The target is a membrane protein from Fastidiosibacteraceae, with this sequence: MQLEHEKQDTPIFVKHYKSSELTLSQQTFSHSVIITPEKIINNNWGIKSIDELNLDTIEALIELDAHIYLLGTGATSQIPPQEIIIAFARLGKSIDFMDSAAACRTFNILANEGRRVAAAIIV

The starting binder is a nanobody, numbered sequentially along its chain: QLQLVESGGGLVQAGGSLRLSCTASGSVNNMGWFRQGPGKEREFVAYIRWSGGDTYYADSVKGRFTISRDNAKNTLYLQMNSLKSEDTAVYYCAANTLLFSNFDVWGKGTRVTVSS

Predicted complex (target, then binder):
């Protein structure tokens, strides 16, 4: 899928997403990532499916000082384990989940708006 | 300035029920209920997503509390059944005002006291 972000000014943005690979501004990965518009937080996030999420695996995302937290759940929209939602809520944070293609599009839009967004994208 | 105003709190006997309401003065997206008991940190109670209406509950209230919203009235509800003394707290409504953002607007709270 080609994303419509021809004039993306942030260091990190998503050029392409397919169910088996993700192309960021500079390179392609065949694995899940955690990103912000300024940098790649984790370029080999060892999660391949929503069922592998727990408090330990989401730690790198939840500890970021962001205003928006996105979770791309893979090829289809899936509900993450409730403990993840609750963990964010306890800190006054809100994590929103959608399929990974939608998460990539949303990430790019929010990044272009100058928003403090962090995304964990399952590939 | 967007405001959230809670109502419906009060004194109730254990085993009883209360229904809390929270009316938003403007557009909100996801909404939730939190509570703070005496000498405790604020804790999550229930959450409802704007899109799709998915709901989430803390284990301590699951099966007893029901969160819902009425978009026509711009109002969030919490139906609390089978109340226990451990449910005594100030209950806060929270919402995000920008799509996907953290909870950035909070009500002043409504007190619920559960007596034995």
């Amino acid at each position: 899928m080609q994303l419509e972000h021809e004039k993306q000014d942030t260091p990190i943005f998503v050029k392409h997403y397919k169910s088996s690979e993700l192309t960021l501004s500079q390179q392609t990965f065949s694995h899940s990532v955690i990103i912000t518009p300024e940098k790649i937080i984790n370029n080999n996030w060892g999660i391949k499916s929503i069922d592998e999420l727990n408090l330990d695996t989401i730690e790198a995302l939840i500890e970021l000082d962001a205003h928006i937290y996105l979770l791309g759940t893979g090829a289809t929209s899936q509900i993450p384990p409730q403990e993840i939602i609750i963990a964010f809520a306890r800190l006054g944070k809100s994590i929103d989940f959608m399929d990974s293609a939608a998460a990539c599009r949303t990430f790019n839009i929010l990044a272009n708006e100058g928003r403090r967004v962090a995304a964990a994208i399952i590939v | 300035q967007l405001q959230l105003v809670e109502s419906g709190g009060g004194l109730v006997q254990a085993g009883g029920s209360l229904r809390l309401s929270c009316t938003a003065s403007g557009s909100v997206n996801n909404m939730g209920w939190f509570r703070q008991g005496p000498g405790k940190e604020r804790e999550f109670v229930a959450y409802i997503r704007w899109s799709g209406g998915d709901t989430y509950y803390a284990d301590s209230v699951k099966g007893r509390f029901t969160i819902s919203r009425d978009n026509a009235k711009n109002t969030l509800y919490l139906q609390m059944n089978s109340l226990k003394s451990e449910d005594t707290a100030v209950y806060y409504c929270a919402a995000n005002t920008l799509l996907f953002s953290n909870f950035d607007v909070w009500g002043k709270g409504t007190r619920v006291t559960v007596s034995s």

Every structure and outcome here is a computed prediction, and none has been measured in an experiment.

## Round 1: D54S

The binder's Asp54 only grazes the target's Phe97. What's the likely effect of D54S?

Likely no real change in predicted binding. Ser54 has no lasting contact with the target, and the acid it replaces probably contributes little. The starting design remains the running best.

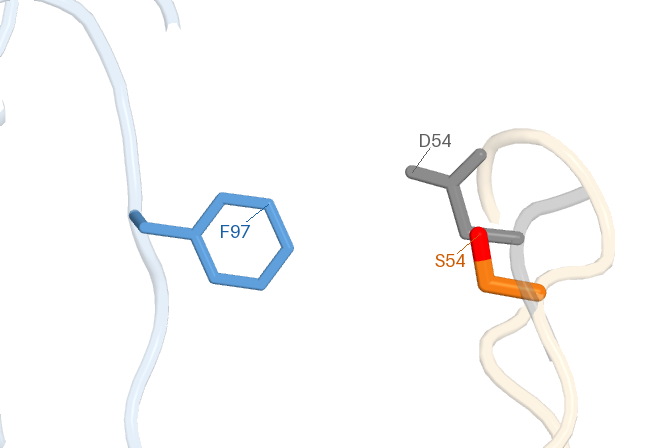
D54S is shown near the target's Phe97, with the old side chain in gray, the new one in orange and the target in blue. These views use one predicted model apiece and draw its polar contacts as dashes; the text follows the consensus of the predictions, so the two can differ.

## Round 2: N96K

The binder's Asn96 brushes the target's Ser94. Does N96K cost us anything in predicted binding?

No, the prediction is a gain, and N96K joins the running best. Lys96 rests against the target's Ser94, hydrogen bonds to it, and forms a salt bridge with the target's Asp96. The longer, positively charged side chain seems to earn enough to outweigh a lost hydrogen bond between the binder's Tyr47 and that same serine.

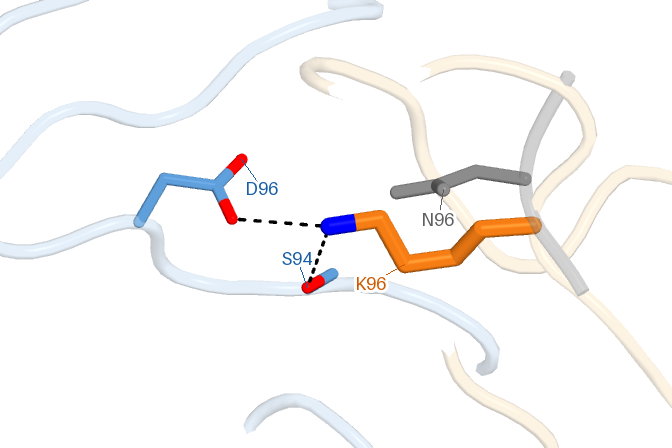
N96K is shown with the target's Ser94 and Asp96.

## Round 3: Y56R

The binder's Tyr56 lies against Gln82 and Ile85 on a target helix. Can Y56R be regarded as beneficial in the model?

No, it is predicted to be highly detrimental, and Tyr56 stays. The binder can no longer be placed reliably, so there are no new contacts to read. A flexible, charged arginine is probably a poor substitute for a broad ring beside isoleucine.

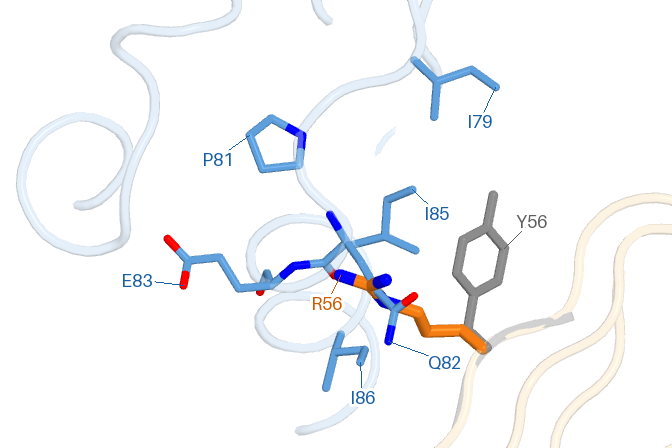
Y56R is laid onto the earlier design's pose, near target residues including Gln82, Ile85 and Ile86.

## Round 4: N102Q

The binder's Asn102 hydrogen bonds to the target backbone at Ala66 and Ser94, pairs backbone to backbone with His67, and sits against Tyr69 and Lys93. Is predicted binding worse or better with N102Q?

Much worse, so Asn102 is kept. The variant has no trustworthy placement on the target. Glutamine offers the same amide one carbon farther out, which likely overshoots backbone partners that have little freedom to move.

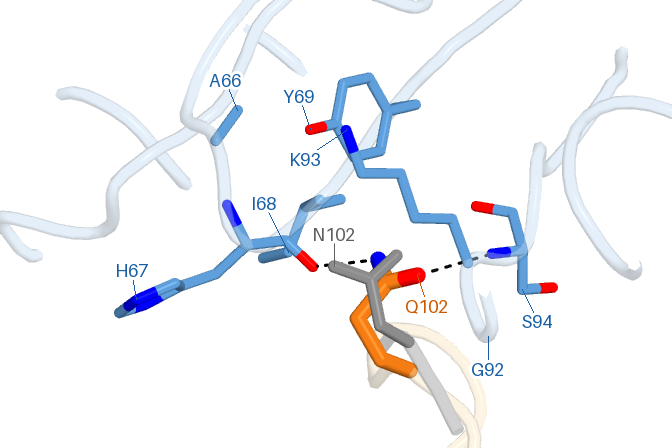
N102Q is shown among target residues including Ala66, His67, Tyr69, Lys93 and Ser94.

## Round 5: F100E

The binder's Phe100 nestles among the target's Ile68, Leu70, Asp96, Met98 and Thr106. Would you expect the F100E variant to bind more tightly or more loosely than the running best?

Far more loosely, by the prediction, and the edit is dropped. No dependable arrangement of the complex emerges. Glutamate would bury a negative charge in a largely hydrophobic patch beside the target's Asp96, a plausible penalty on top of losing the ring.

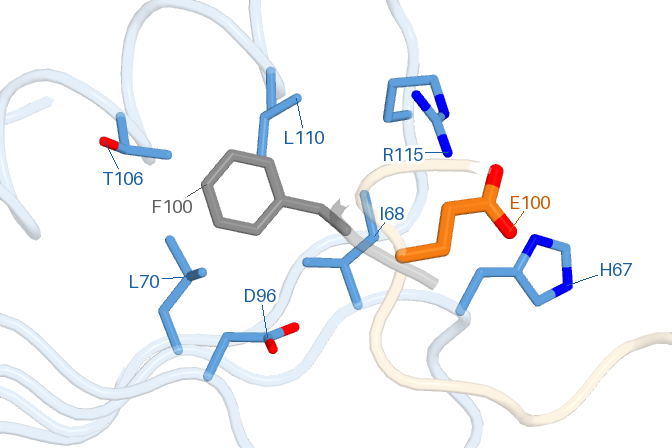
F100E is laid onto the earlier design's pose, near target residues including Ile68, Leu70, Asp96 and Thr106.

## Round 6: S51D

The binder's Ser51 makes no consistent contact with the target. What's the likely effect of S51D?

Likely a gain in predicted binding, and the running best becomes S51D+N96K. Asp51 has no regular partner on the target either, so the contacts do not explain the improvement.

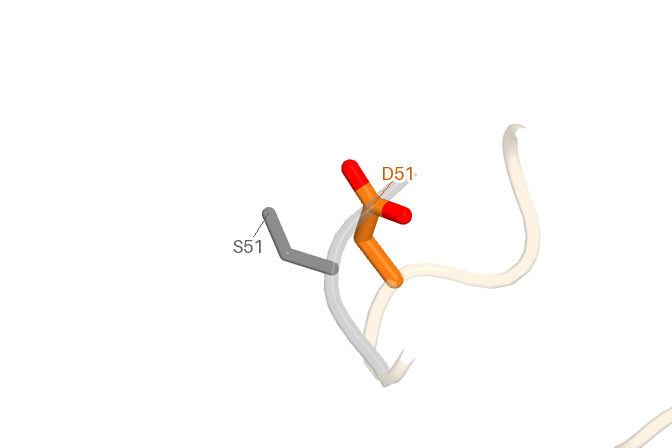
S51D is shown with no target residue close enough to be drawn.

## Round 7: Y56N

The binder's Tyr56 still leans on the target's Gln82 and Ile85. Does Y56N cost us anything in modelled binding?

Yes, a great deal, and the edit is set aside. Where the binder sits becomes uncertain. Asparagine is small and polar, and presumably cannot cover the helix surface as the aromatic ring does.

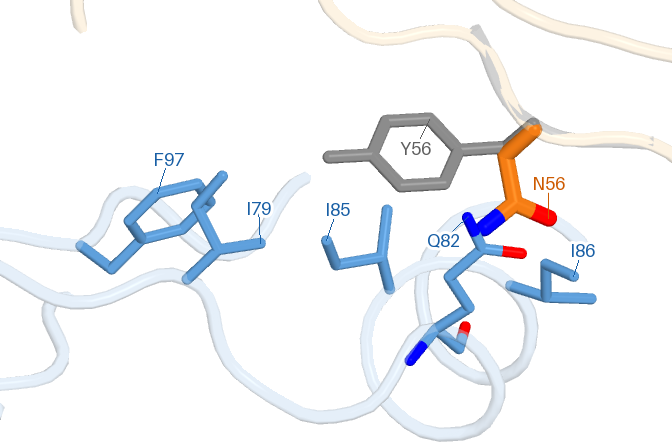
Y56N is laid onto the earlier design's pose, near target residues including Gln82, Ile85 and Phe97.

## Round 8: K96Q

The binder's Lys96 touches and hydrogen bonds to the target's Ser94, and pairs its charge with the target's Asp96. Can K96Q be regarded as beneficial for predicted engagement?

No, it is strongly detrimental, and Lys96 stays. The complex cannot be modelled with confidence. Neutral glutamine cannot form the salt bridge, which may be part of the reason, but the starting design manages with a neutral asparagine here, so charge alone does not explain so large a loss.

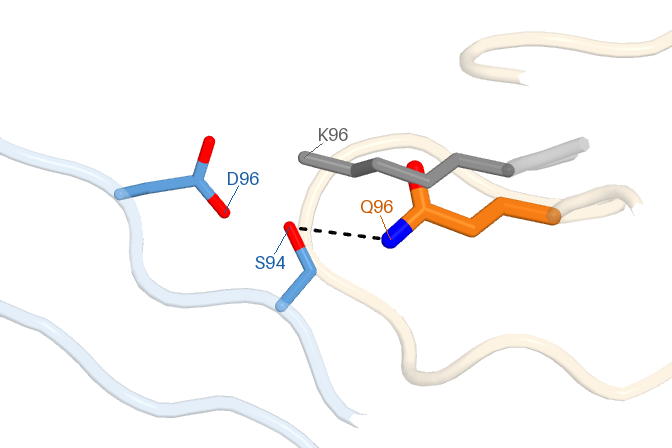
K96Q is shown with the target's Ser94 and Asp96.

## Round 9: Y56P

Take the binder's Tyr56 again, with its ring against the target's Gln82 and Ile85. Is computed binding worse or better with Y56P?

Far worse, and the running best is unchanged. Pro56 keeps contact with the target's Gln82, but neither it nor the binder's Tyr47 now rests on Ile85. The binder's Phe103 also trades the target's Ala89 for Ser94. Removing the ring and constraining the backbone appears to disturb the fit along the helix.

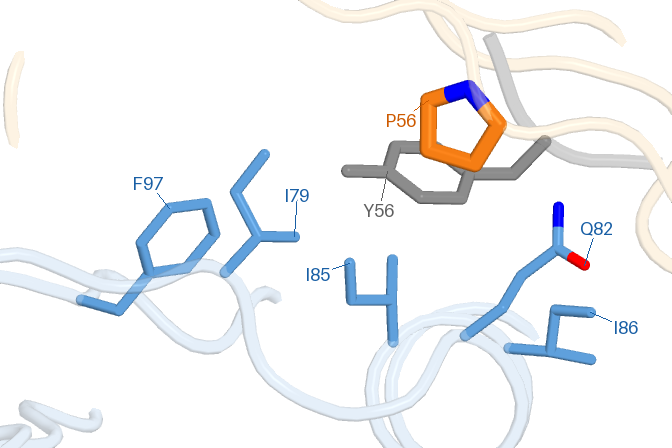
Y56P is shown near target residues including Gln82, Ile85 and Ile86.

## Round 10: S101Y

The binder's Ser101 makes only glancing contact with the target's His67, Ser94 and Asp96. Should we expect the S101Y variant to bind more tightly or more loosely than the running best?

Much more loosely in the model, so serine stays. The variant finds no convincing position on the target. Light contact need not mean spare room: between the binder's closely engaged Phe100 and Asn102, a bulky ring may force the loop out of shape.

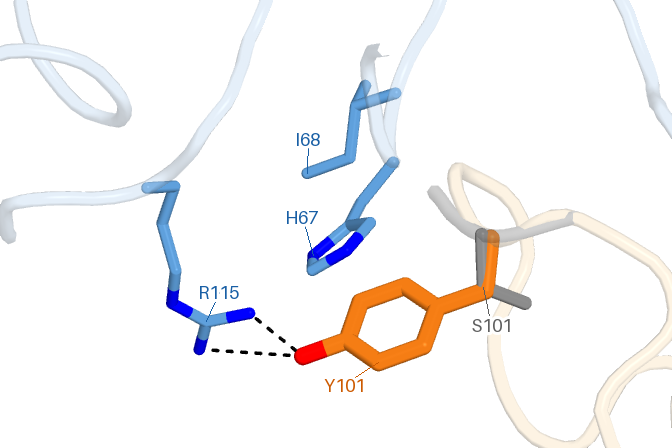
S101Y is shown with the target's His67, Ile68 and Arg115.

## Round 11: F103Y

The binder's Phe103 lies against the target's Ala89 and Gly92, and shares a backbone hydrogen bond with that glycine. What's the likely effect of F103Y?

Likely a large loss in predicted binding, and the edit is not kept. The binder's placement becomes unreliable. Tyrosine adds only a hydroxyl, which suggests that this spot lacks either the room or a polar partner for it.

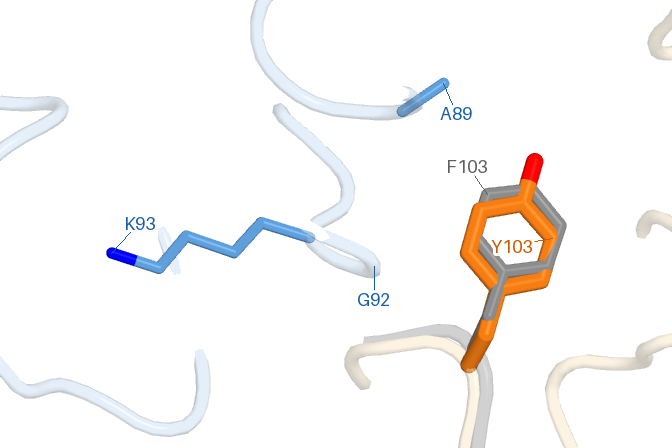
F103Y is shown with the target's Ala89, Gly92 and Lys93.

## Round 12: S101T

The binder's Ser101 still skims the target's His67, Ser94 and Asp96. Does S101T cost us anything in predicted binding?

Yes, the loss is large, and Ser101 remains. Thr101 lightly touches the target's His67, Ser94 and Arg115, a shift too small to explain the result. Since threonine and tyrosine both fare badly, the loop may need a very small residue here to hold its shape.

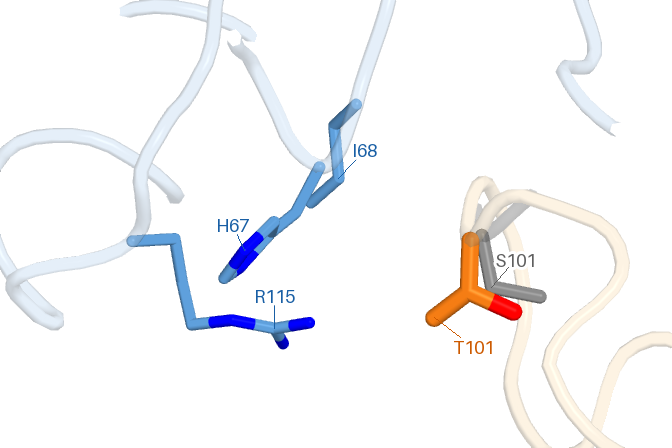
S101T is shown with the target's His67, Ile68 and Arg115.

## Round 13: D54S

In the S51D+N96K design, the binder's Asp54 just reaches the target's Ile79. Can D54S be regarded as beneficial in this setting?

No, it is predicted to be inconsequential, and Asp54 stays. Ser54 again has no stable contact with the target. The same result in two backgrounds suggests that this position is peripheral.

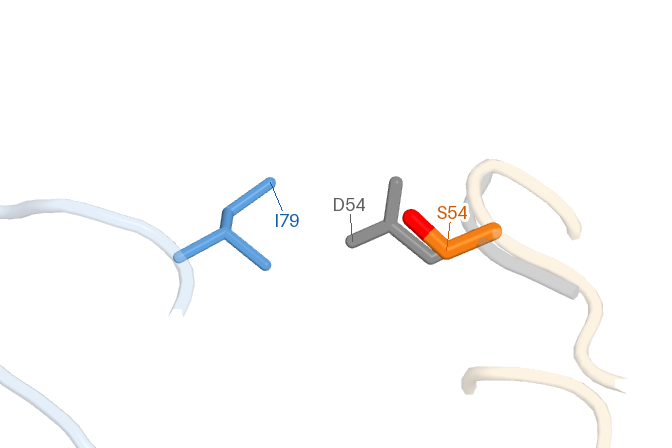
D54S is shown with the target's Ile79.

## Round 14: Y56Q

The binder's Tyr56 covers the target's Gln82 and Ile85. Is modelled binding worse or better with Y56Q?

Far worse, and tyrosine is retained. Gln56 touches and hydrogen bonds to the target's Gln82, and the binder's Tyr57 adds a backbone hydrogen bond to it. Yet the target's Ile85 loses its contact with both position 56 and the binder's Tyr47. New hydrogen bonds apparently cannot replace the aromatic packing, which arginine, asparagine and proline also lack.

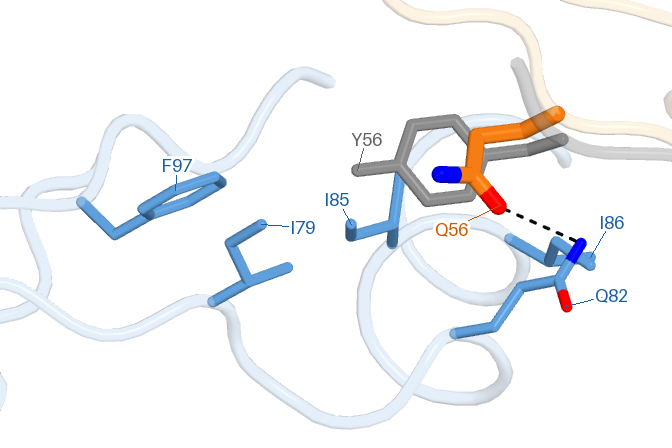
Y56Q is shown near target residues including Gln82, Ile85 and Ile86.

## Round 15: F103L

The binder's Phe103 meets the target's Ala89 and Gly92, with a backbone hydrogen bond to the latter. Would you expect the F103L variant to bind more tightly or more loosely than the running best?

More tightly, by the prediction, and F103L is carried forward. Leu103 keeps both the contact and the hydrogen bond with Gly92 but gives up Ala89. Elsewhere, the binder's Tyr47, Tyr56 and Asn102 gain contacts with the target's Ala89, Ile86 and His67, respectively. A smaller hydrophobic side chain may let the binder settle closer, which would also fit the poor showing of the larger tyrosine.

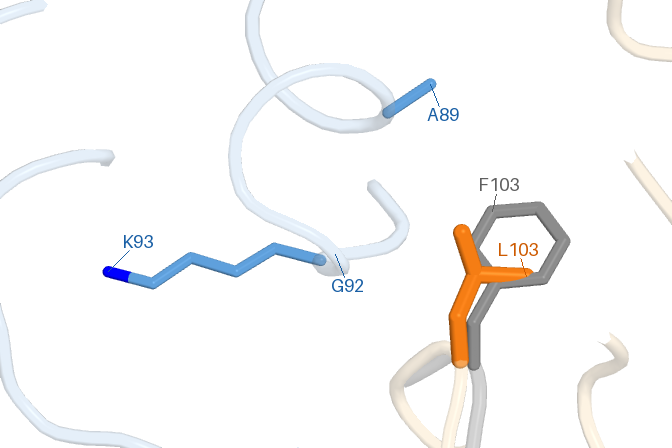
F103L is shown with the target's Ala89, Gly92 and Lys93.

## Round 16: N30D

The binder's Asn30 has only a faint contact with the target's Ser94. What's the likely effect of N30D?

Likely no real change in computed binding, so Asn30 stays. Asp30 touches the same serine just as faintly. The two side chains are similar in shape, and the added charge seems to find nothing to pair with or repel.

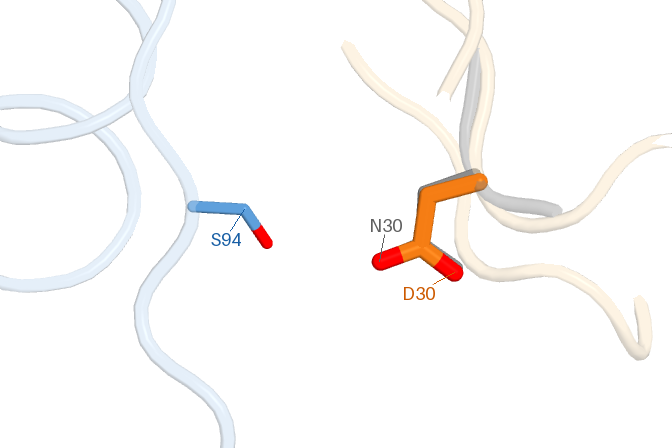
N30D is shown with the target's Ser94.

## Round 17: F100Y

The binder's Phe100 now sits among the target's Ile68, Leu70, Asp96, Met98, Thr106 and Leu110, with a backbone hydrogen bond to Arg115. Does F100Y cost us anything in predicted binding?

No, predicted binding holds, though without a gain the running best keeps Phe100. Tyr100 retains the target's Ile68, Leu70, Asp96 and Thr106 as neighbours, while losing Met98, Leu110 and the bond to Arg115. Set beside the glutamate result, this suggests that an aromatic ring over the core of the patch matters most.

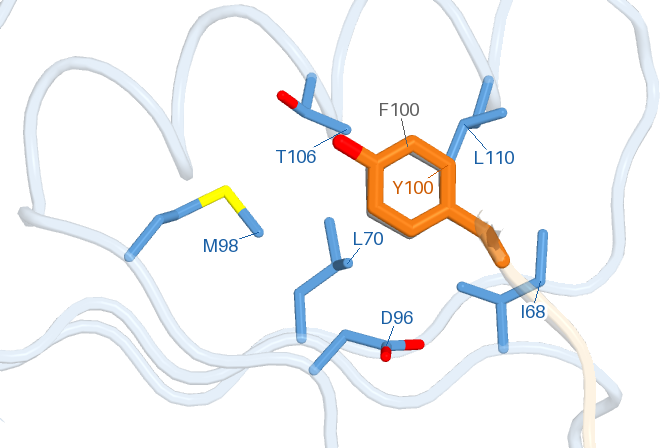
F100Y is shown with the target's Ile68, Leu70, Asp96, Met98, Thr106 and Leu110.

## The resulting design

The overall best is S51D+N96K+F103L, which has a confidently modelled interface and is predicted to bind far better than the starting design. Its sequence is: QLQLVESGGGLVQAGGSLRLSCTASGSVNNMGWFRQGPGKEREFVAYIRWDGGDTYYADSVKGRFTISRDNAKNTLYLQMNSLKSEDTAVYYCAAKTLLFSNLDVWGKGTRVTVSS

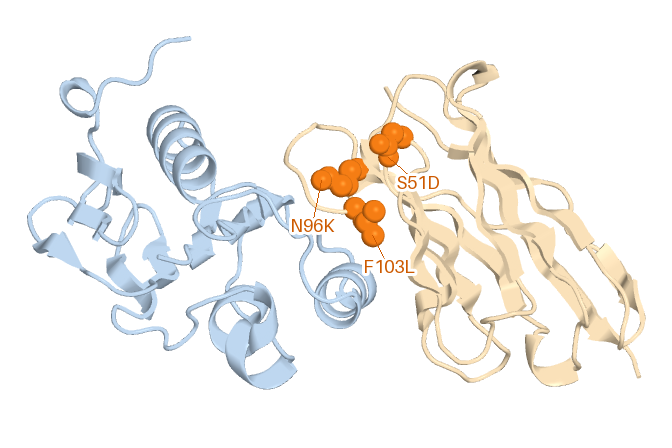
The whole final complex is shown with the target in pale blue, the binder in pale orange and the side chains that differ from the start as orange spheres.

## What this target wants

The predictions favor a binder loop fitted closely to the target's strands and adjoining loops. Binder position 100 needs an aromatic ring, phenylalanine or tyrosine, over the target's Ile68 and Leu70. Position 101 does best as a small serine, and position 102 as an asparagine of just the length to hydrogen bond with the target backbone. At position 103, beside the target's Gly92, leucine is preferred to phenylalanine. Lysine is favored at binder position 96, where it reaches the target's Ser94 and Asp96.

Along the target helix from Gln82 to Arg90, the modelled interface is aromatic, made of the binder's Phe34, Phe44, Tyr47 and Tyr56. Only Tyr56 is varied here, and every replacement tried is much worse. Aspartate at binder position 51 is also favored, for no evident reason, while the edits at positions 30 and 54 make little difference.

The predictions argue against putting an acid at binder position 100, trading the Tyr56 ring for a polar side chain or proline, and swapping Lys96 for glutamine. They also warn against enlarging positions 101, 102 or 103, where even one added carbon or hydroxyl can bring a large loss in predicted binding.